A binder for this site on the Candida albicans large ribosomal subunit protein eL22 faced a mixed chemical problem. Acidic and amide side chains lay beside aromatic and aliphatic ones, spread over helices and loops. Covering nonpolar surface is generally favorable, but polar groups buried along with it lose their water and need new hydrogen-bond partners.

The target sequence was: MAPVTSKKSKSVKKFVVDVAAPVENDVFDQESYVKYLVEHVKVDGIVGNLGNDISITAESDNKVVVVVSGNGSFSGKYLKYLTKKYLKKNQIRDWIRFVSVKQNQYKLQFYAVAEDDEEEEDEE

The starting binder, a 116-residue nanobody, was: QLQLVESGGGLVQAGGSLRLSCTASGSTRAMGWFRQGPGKEREFVAVITWGGTHNYYVDSVKGRFTISRDNAKNTLYLQMNSLKSEDTAVYYCAAPEWSPRPQTYWGKGTRVTVSS

Predicted structure:
């Protein structure tokens, strides 16, 4: 009996970005962010073909949720990359950091003393 | 167009204190302070959210600087204590804006010089 270890082909991965802080301070548009992600994530060379493998939604509790099913290629590192580009494009990168809360859970927050960039030990 | 006007800069001896103020021409959400030292790039110092319930500081000023705001007066403050020569900079008040298009409004800056 083989162990049940191969759920990757049918697995669903969920990534959550909490955008409450910048939205509540009127410096971030949750729907604009979702649109940016949809327009820049490529699946099989096609932008906007997310219904097959990837779903990106703006939820009412100030969360942006990315659901990846099947063999969709999407990582937290890729989400961080796209988000940092979005923040820079919108000239708010100096204010807002994308930080990991735990596995596949992130938040946008204003700069804090504990941000790793000021020690310049960021592996990014 | 939001306008930001800083005041309170000056010359102070190391170990001393200064209080910076920034008056905004209208309502703002987040507000913060940045500074640019001689020959350095502008760096983040502190930010306070609209409700005043969260504030964030660069590590080098934590415990010495306090950001606060008075929303009724559209005024942002930075209380700077235990000043060091490395705090010498032009201090800029800043406020981010999302709509109608993303940008950061900047004040003209106020100079702080900390002498040894």
């Amino acid at each position: 009996m083989a162990p049940v270890t191969s759920k990757k082909s049918k697995s669903v991965k969920k990534f959550v970005v909490d955008v409450a802080a910048p939205v509540e301070n009127d410096v971030f548009d949750q729907e604009s962010y979702v649109k940016y992600l949809v327009e820049h994530v490529k699946v099989d060379g096609i932008v906007g073909n997310l219904g097959n493998d990837i779903s990106i939604t703006a939820e009412s509790d100030n969360k942006v949720v990315v659901v990846v099913s099947g063999n969709g290629s999407f990582s937290g590192k890729y989400l961080k990359y796209l988000t940092k580009k979005y923040l820079k494009k919108n000239q708010i990168r100096d204010w807002i950091r994308f930080v990991s809360v735990k596995q596949n859970q992130y938040k946008l927050q204003f700069y804090a003393v504990a941000e790793d960039d000021e020690e310049e030990e960021d592996e990014e | 167009q939001l306008q930001l006007v800083e005041s309170g800069g000056g010359l102070v001896q190391a170990g001393g204190s200064l209080r910076l103020s920034c008056t905004a021409s209208g309502s703002t959400r987040a507000m913060g302070w940045f500074r640019q030292g001689p020959g350095k790039e502008r760096e983040f110092v502190a930010v306070i959210t609209w409700g005043g319930t969260h504030n964030y500081y660069v590590d080098s000023v934590k415990g010495r600087f306090t950001i606060s705001r008075d929303n009724a007066k559209n005024t942002l403050y930075l209380q700077m204590n235990s000043l060091k020569s490395e705090d010498t900079a032009v201090y800029y008040c800043a406020a981010p804006e999302w709509s109608p298009r993303p940008q950061t409004y900047w004040g003209k800056g106020t100079r702080v010089t900390v002498s040894s």

Nothing was tested at the bench; all structures and effects on binding were a model's predictions. Residues are numbered sequentially along each chain, not by an antibody scheme. Every edit was made to the binder, and each design was compared with the parent sequence, meaning the best one up to that point.

## Design 1: R101G

R101G, in the binder's third complementarity-determining loop (CDR3), left predicted binding about the same. The edit removed a long, positively charged side chain and gave the backbone more freedom. Neither version could be placed reliably on the target, so there were no contacts to interpret, and the starting nanobody remained the parent sequence.

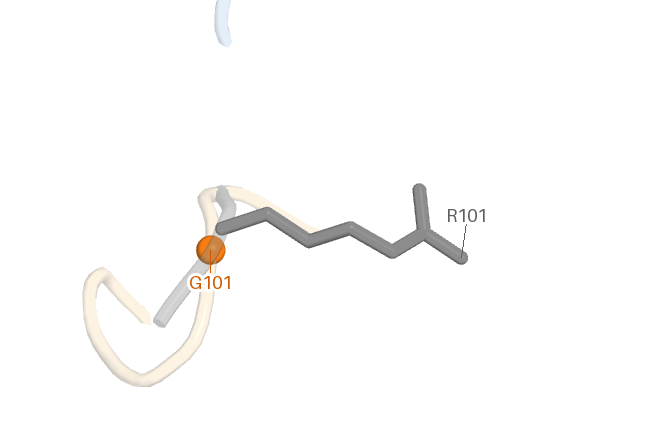
The R101G edit is shown with the old side chain gray and the new residue orange; target residues, blue in these close-ups, were too distant to draw. These views use one predicted model apiece and draw its polar contacts as dashes; the description keeps to bonds found in a majority of the models.

## Design 2: W98Y

With W98Y, also in CDR3, the design scored level with the parent sequence. Tyrosine kept an aromatic ring at this position while reducing its size and adding a hydroxyl. The binding geometry remained uncertain, and the edit was not kept.

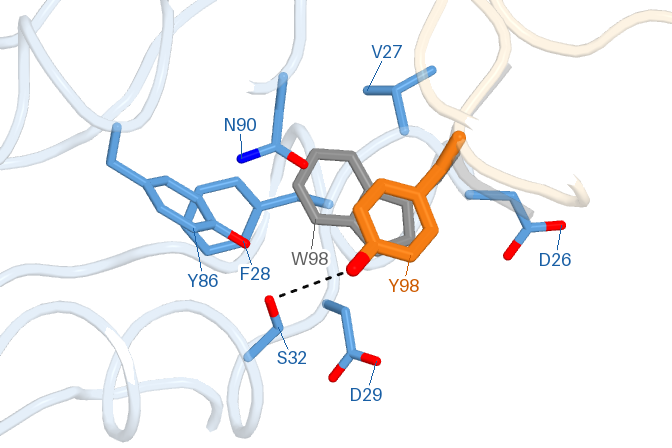
W98Y is shown with target residues D26, V27, F28, D29, S32, Y86 and N90.

## Design 3: W98D

W98D put aspartate at the same position, and predicted binding was weaker. A small anion might have suited an acid-bearing site less well than either aromatic ring, but without a dependable pose that was only conjecture. The binder retained W98.

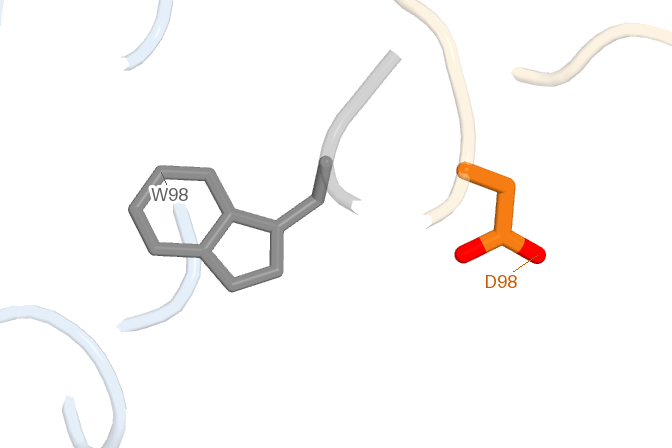
W98D is shown with the old binder laid onto the new pose and no target residue near enough to draw.

## Design 4: R29T

The CDR1 edit R29T scored below the parent sequence and was discarded. Replacing arginine with a short, neutral side chain may have cost some attraction to the target's carboxylates. Again, neither complex was certain enough for contacts to explain the result.

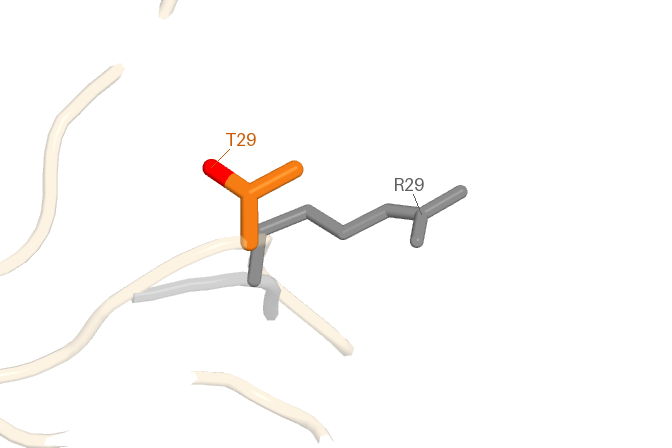
R29T is shown with the old binder overlaid on the new pose, without any target residue in drawing range.

## Design 5: P96I

P96I, near the start of CDR3, made predicted binding slightly stronger. The nanobody now had a credible pose, in which I96 rested against target residues V27, I92 and W95. These formed a hydrophobic patch from separate stretches of the target chain.

Isoleucine's branched hydrocarbon probably reached this patch better than proline's compact ring. The edit also restored a backbone NH and lifted proline's conformational restriction, so loop shape may have contributed. P96I was carried forward.

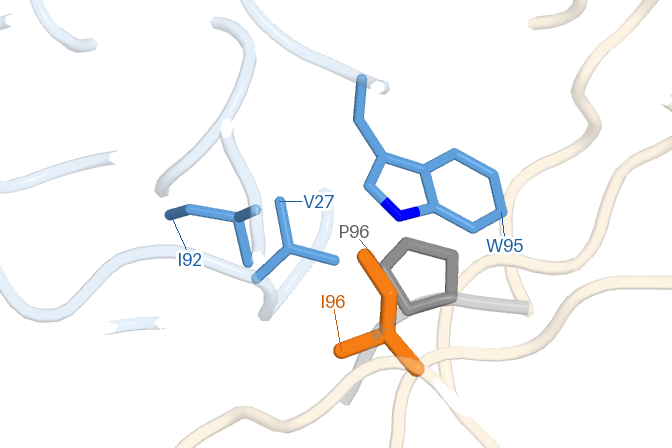
P96I is shown with target residues V27, I92 and W95.

## Design 6: H54S, W98L and P102G

Combining H54S in CDR2 with W98L and P102G in CDR3 produced no clear change in predicted binding. In the parent sequence, W98 lay against target D26 and V27. Binder H54 only grazed target E24 and N25, as P102 did target V27, N90 and I92.

After the edits, the pose was no longer reliable, so the roles of the smaller residues could not be read. The contacts did not explain why the outcome held steady, and none of these edits was adopted from this design.

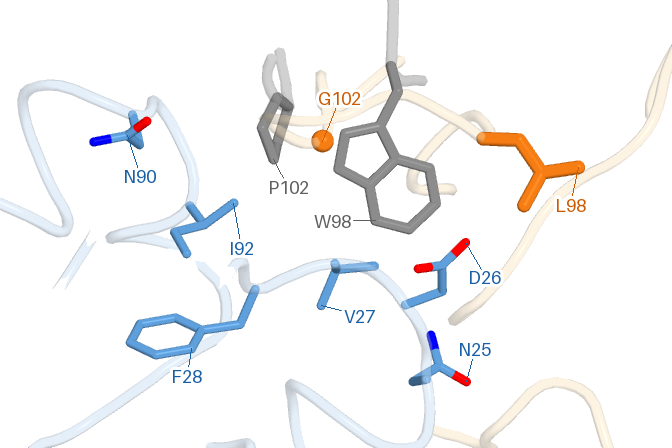
P102G and W98L are shown with target residues N25, D26, V27, F28, N90 and I92.

## Design 7: R101W

R101W in CDR3 scored about the same as the parent sequence. Arginine had sat near the like charge of target K89, whereas tryptophan lay against target S32, K35 and Y86. Elsewhere, binder R29 gained a salt bridge and A30 a backbone hydrogen bond, both with target D26, and binder E41 met target A114. Binder W98 lost its contact with target D26.

Relieving a repulsion and adding aromatic contact looked attractive but brought no net benefit, so the edit was dropped. Together with the glycine result, this suggested that little depended on side chain 101.

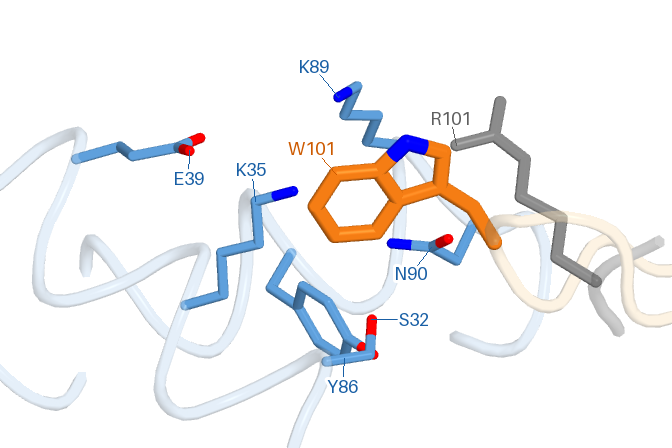
R101W is shown with target residues S32, K35, E39, Y86, K89 and N90.

## Design 8: T49S

Predicted binding was far stronger after T49S in CDR2. Threonine had both touched target N25 and hydrogen-bonded to it; serine kept the contact without the hydrogen bond. Around it, binder V47 met target N25, while framework residues F44 and E43 settled against target W95 and V113, respectively. Binder W98 lost contact with target D26, and R101 was no longer close to target K89.

Serine is threonine without a methyl group. Such widespread changes from so small a difference suggested that less bulk beside target N25 let the nanobody seat differently, engaging more of its framework. T49S joined P96I in the parent sequence.

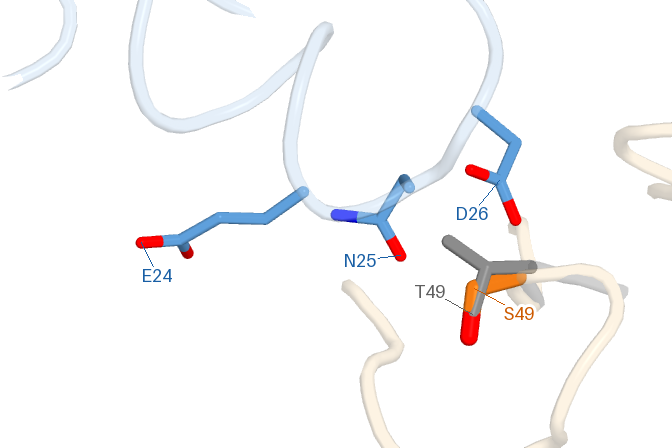
T49S is shown with target E24, N25 and D26, with the old binder laid onto the new pose.

## Design 9: Y56T

Y56T, at the far end of CDR2, left predicted binding essentially unchanged. Threonine preserved tyrosine's contact with target F110 and added a hydrogen bond to target N25. However, binder E43 and F44 lost their contacts with target V113 and W95. Like charges also drew together: binder E41 with target D117, and binder R101 with target K35 and K89. These costs may have offset the new bond, and Y56 stayed.

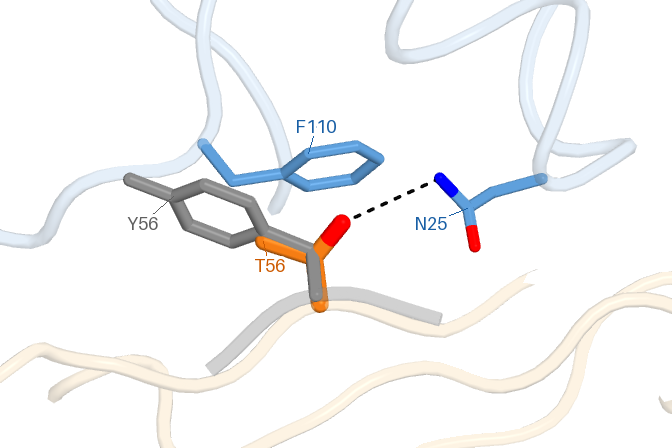
Y56T is shown with target residues N25 and F110.

## Design 10: A30G and H54S

The pairing of A30G in CDR1 with H54S in CDR2 scored above the parent sequence. Alanine had leaned on target D26 and V27, whereas glycine formed a backbone-to-backbone hydrogen bond with D26. At position 54, histidine's contact with target E24 gave way to a serine hydrogen bond with target N25. Binder R29 lost its hydrogen bond to the target D26 backbone, and binder E43 left target V113.

Smaller residues plausibly allowed a closer polar fit along this stretch of the target. This comparison alone could not divide the credit, and both edits were carried forward.

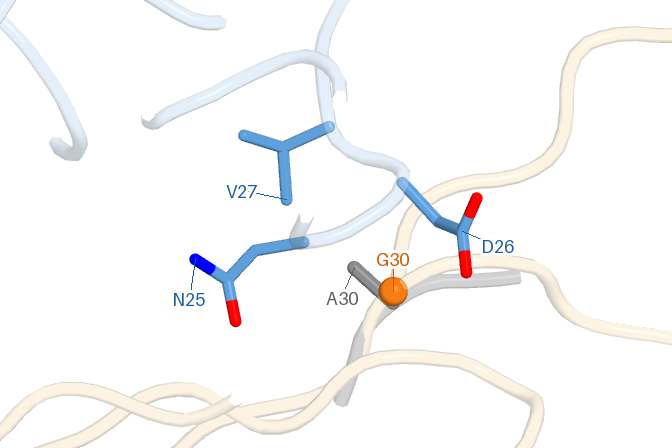
A30G is shown with target residues N25, D26 and V27.

## Design 11: W98T, R101G and Q103T

W98T, R101G and Q103T, all in CDR3, together gave slightly stronger predicted binding. Tryptophan had covered target V27, F28 and D29, but T98 made no persistent contact. Position 101 had none before or after. At position 103, glutamine's simple contact with target Q91 became a hydrogen bond from threonine.

That bond may have helped, although no edit was isolated here. The large aromatic at position 98 was evidently dispensable in this combination. All three edits entered the parent sequence.

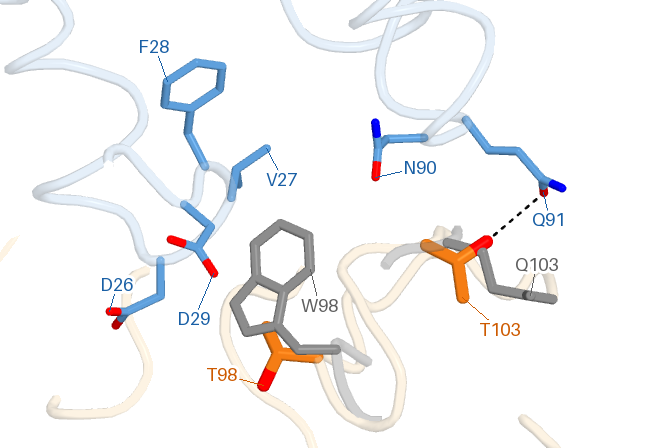
W98T and Q103T are shown with target residues D26, V27, F28, D29, N90 and Q91.

## Design 12: T53G, E97G and P100E

A design carrying T53G in CDR2 with E97G and P100E in CDR3 scored on a par with the parent sequence. None of these positions engaged the target consistently in either version, which probably explained their tolerance of changes in charge and flexibility. Binder S54 picked up a contact with target E24, to no evident advantage. The edits were not retained.

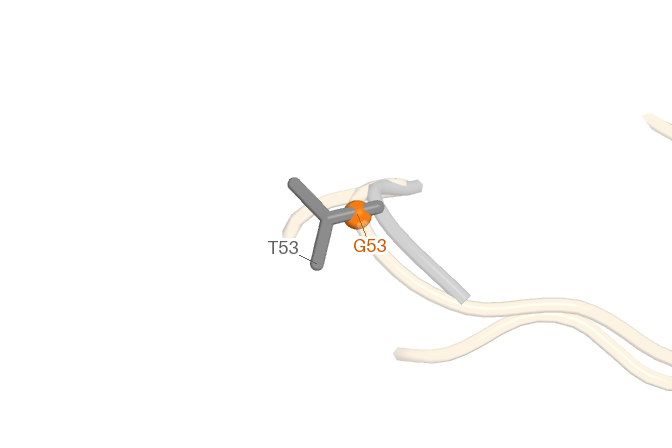
T53G is shown with no target residue close enough to draw.

## Design 13: S54H

Restoring the original CDR2 histidine with S54H made little difference to predicted binding. Serine's hydrogen bond to target N25 was exchanged for histidine's contact with target E24. Binder Y56 also gained contact with target A112, and binder T104 with target Q91.

The serine hydrogen bond therefore seemed replaceable. This pointed to A30G as the likelier source of the gain in design 10, although CDR3 had changed in between. The parent sequence kept S54.

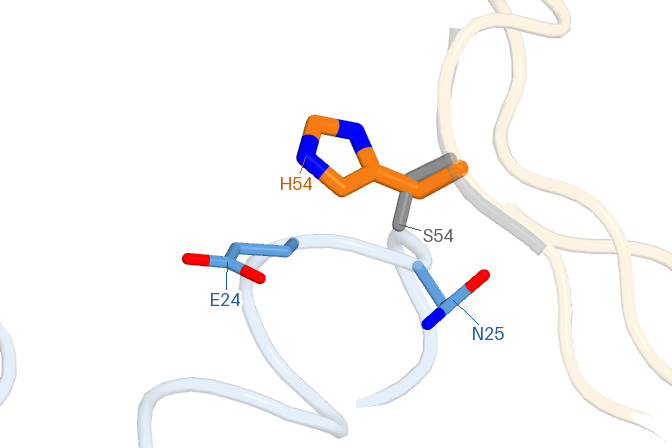
S54H is shown with target residues E24 and N25.

## Design 14: P102G

P102G in CDR3 scored neither clearly above nor below the parent sequence. Proline had rested on target N90, which glycine only brushed. Meanwhile, binder G101 gained a backbone hydrogen bond to target D29, and binder T103 and T104 pressed against target Q91. A more flexible loop may have recovered through its neighbors what it lost with the ring. P102 was retained.

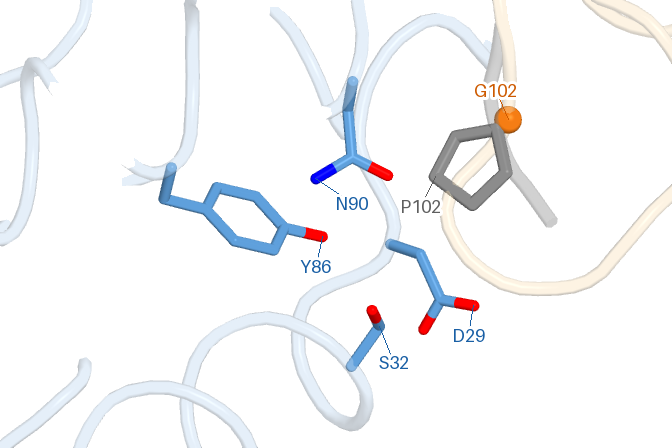
P102G is shown with target residues D29, S32, Y86 and N90.

## Design 15: N55T

Predicted binding held steady with N55T in CDR2. The backbone of asparagine had hydrogen-bonded to target N25, whereas threonine made only marginal contact there. Binder T104 gained contact with target Q91. Either the lost bond contributed little or the adjustment compensated for it, and the edit was left behind.

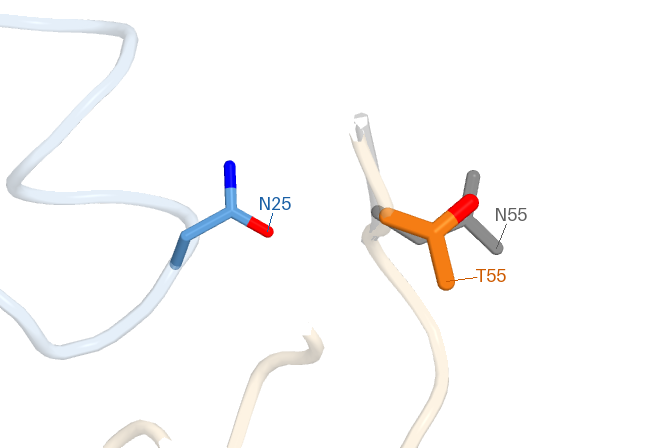
N55T is shown with target residue N25.

## Design 16: I48H and S54H

Together, the CDR2 edits I48H and S54H scored far below the parent sequence. Previously, I48 had only skimmed target N25 while S54 hydrogen-bonded to it; afterward, the nanobody had no trustworthy placement.

Because S54H alone had been neutral, suspicion fell on I48H or its combination with H54. The isoleucine at this position usually points into a nanobody's core and supports CDR2, so a polar ring could have disturbed the loop from beneath. Both edits were rejected.

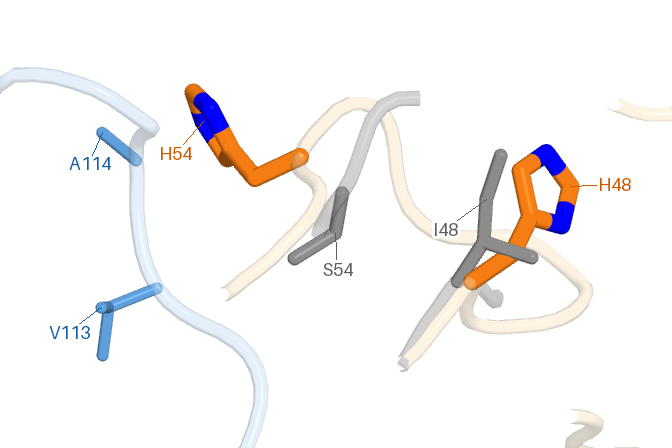
S54H and I48H are shown with target V113 and A114, with the old binder laid onto the new pose.

## Design 17: R29N, I48L and P102L

R29N, I48L and P102L, one in each CDR, made predicted binding weaker. Asparagine at position 29 still touched target D26 but lacked arginine's salt bridge. L48 remained at the fringe of target N25, and L102 reached target I92 as well as N90. Binder S54 gained contact with target E24, binder V58 lost target A112, and binder E41 approached the like charge of target E121.

The missing salt bridge was a plausible cause, consistent with the decline after R29T, but the other edits could have contributed. The parent sequence was unchanged.

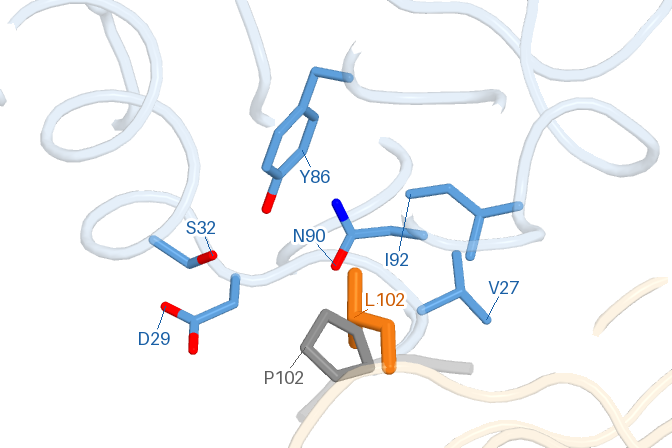
P102L is shown with target residues V27, D29, S32, Y86, N90 and I92.

## Design 18: G30R, V47T and S54H

With G30R in CDR1, V47T at the start of CDR2 and S54H within it, predicted binding was far weaker. In the parent sequence, G30 had bonded to the target D26 backbone, V47 had nestled against target N25, W95 and F110, and S54 had hydrogen-bonded to target N25. The edited binder had no dependable pose.

Arginine may have crowded the close backbone approach, while threonine would have put a hydroxyl against a largely aromatic surface. S54H had been tolerated alone, but the other two edits could not be separated. None was kept.

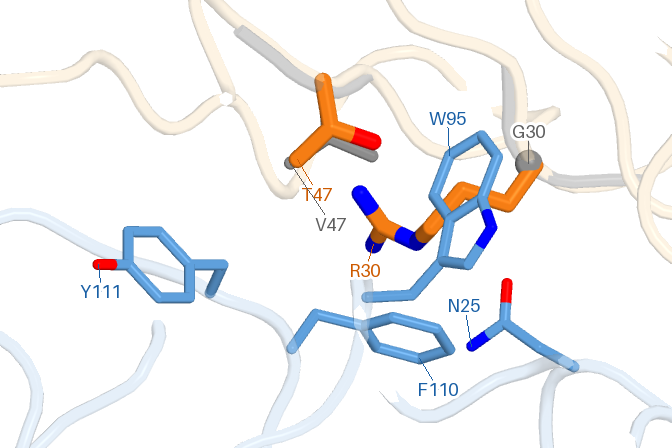
V47T and G30R are shown with target N25, W95, F110 and Y111, with the old binder laid onto the new pose.

## What the predictions favored

Design 11 was the best overall and scored far above the starting nanobody. It carried A30G, T49S, H54S, P96I, W98T, R101G and Q103T, and its interface was predicted with confidence.

Its sequence was: QLQLVESGGGLVQAGGSLRLSCTASGSTRGMGWFRQGPGKEREFVAVISWGGTSNYYVDSVKGRFTISRDNAKNTLYLQMNSLKSEDTAVYYCAAIETSPGPTTYWGKGTRVTVSS

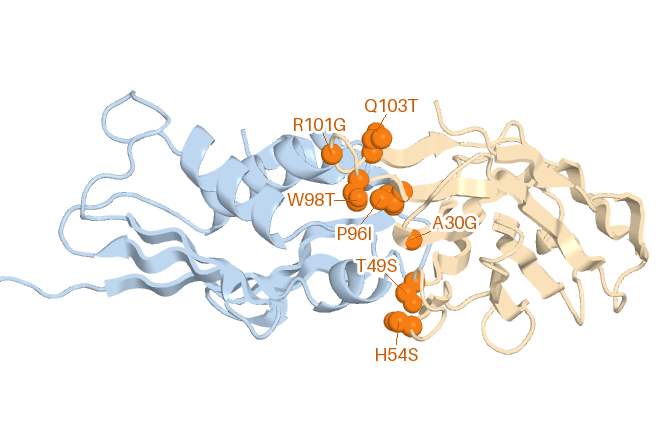
The whole final complex is shown with the target pale blue, the binder pale orange and the side chains that differ from the start as orange spheres.

At target N25 and D26, the predictions favored small binder residues and a close polar fit. Serine at 49 gave the largest gain. Glycine at 30 bonded backbone to backbone with target D26, which also received a salt bridge from binder R29 and a backbone hydrogen bond from binder W50. The hydrogen bonds from binder S54 and N55 to target N25 were individually replaceable.

Around target V27, W95 and F110, the predictions favored nonpolar side chains: branched I96 and V47 on the binder, accompanied by aromatic F34, F44 and Y56. Polar contacts bordered this patch, with binder R42 pairing with target D94, binder T103 and T104 bonding to target Q91, and the binder D59 backbone bonding to target A112. Most of these supporting positions were never edited, so their importance rested on the modelled structure alone.

Binder positions 53, 54, 97, 100 and 101 tolerated the substitutions tried, and extra contacts there did not by themselves strengthen predicted binding. The changes to avoid, mostly inferred from combined edits, were loss of the positive charge at 29, bulk at 30, polar replacements at 47 or 48 and, less certainly, aspartate at 98. Overall, the predictions favored a binder that covered target W95 and its neighbors with hydrophobic side chains while leaving room for target N25 and D26 to approach its backbone.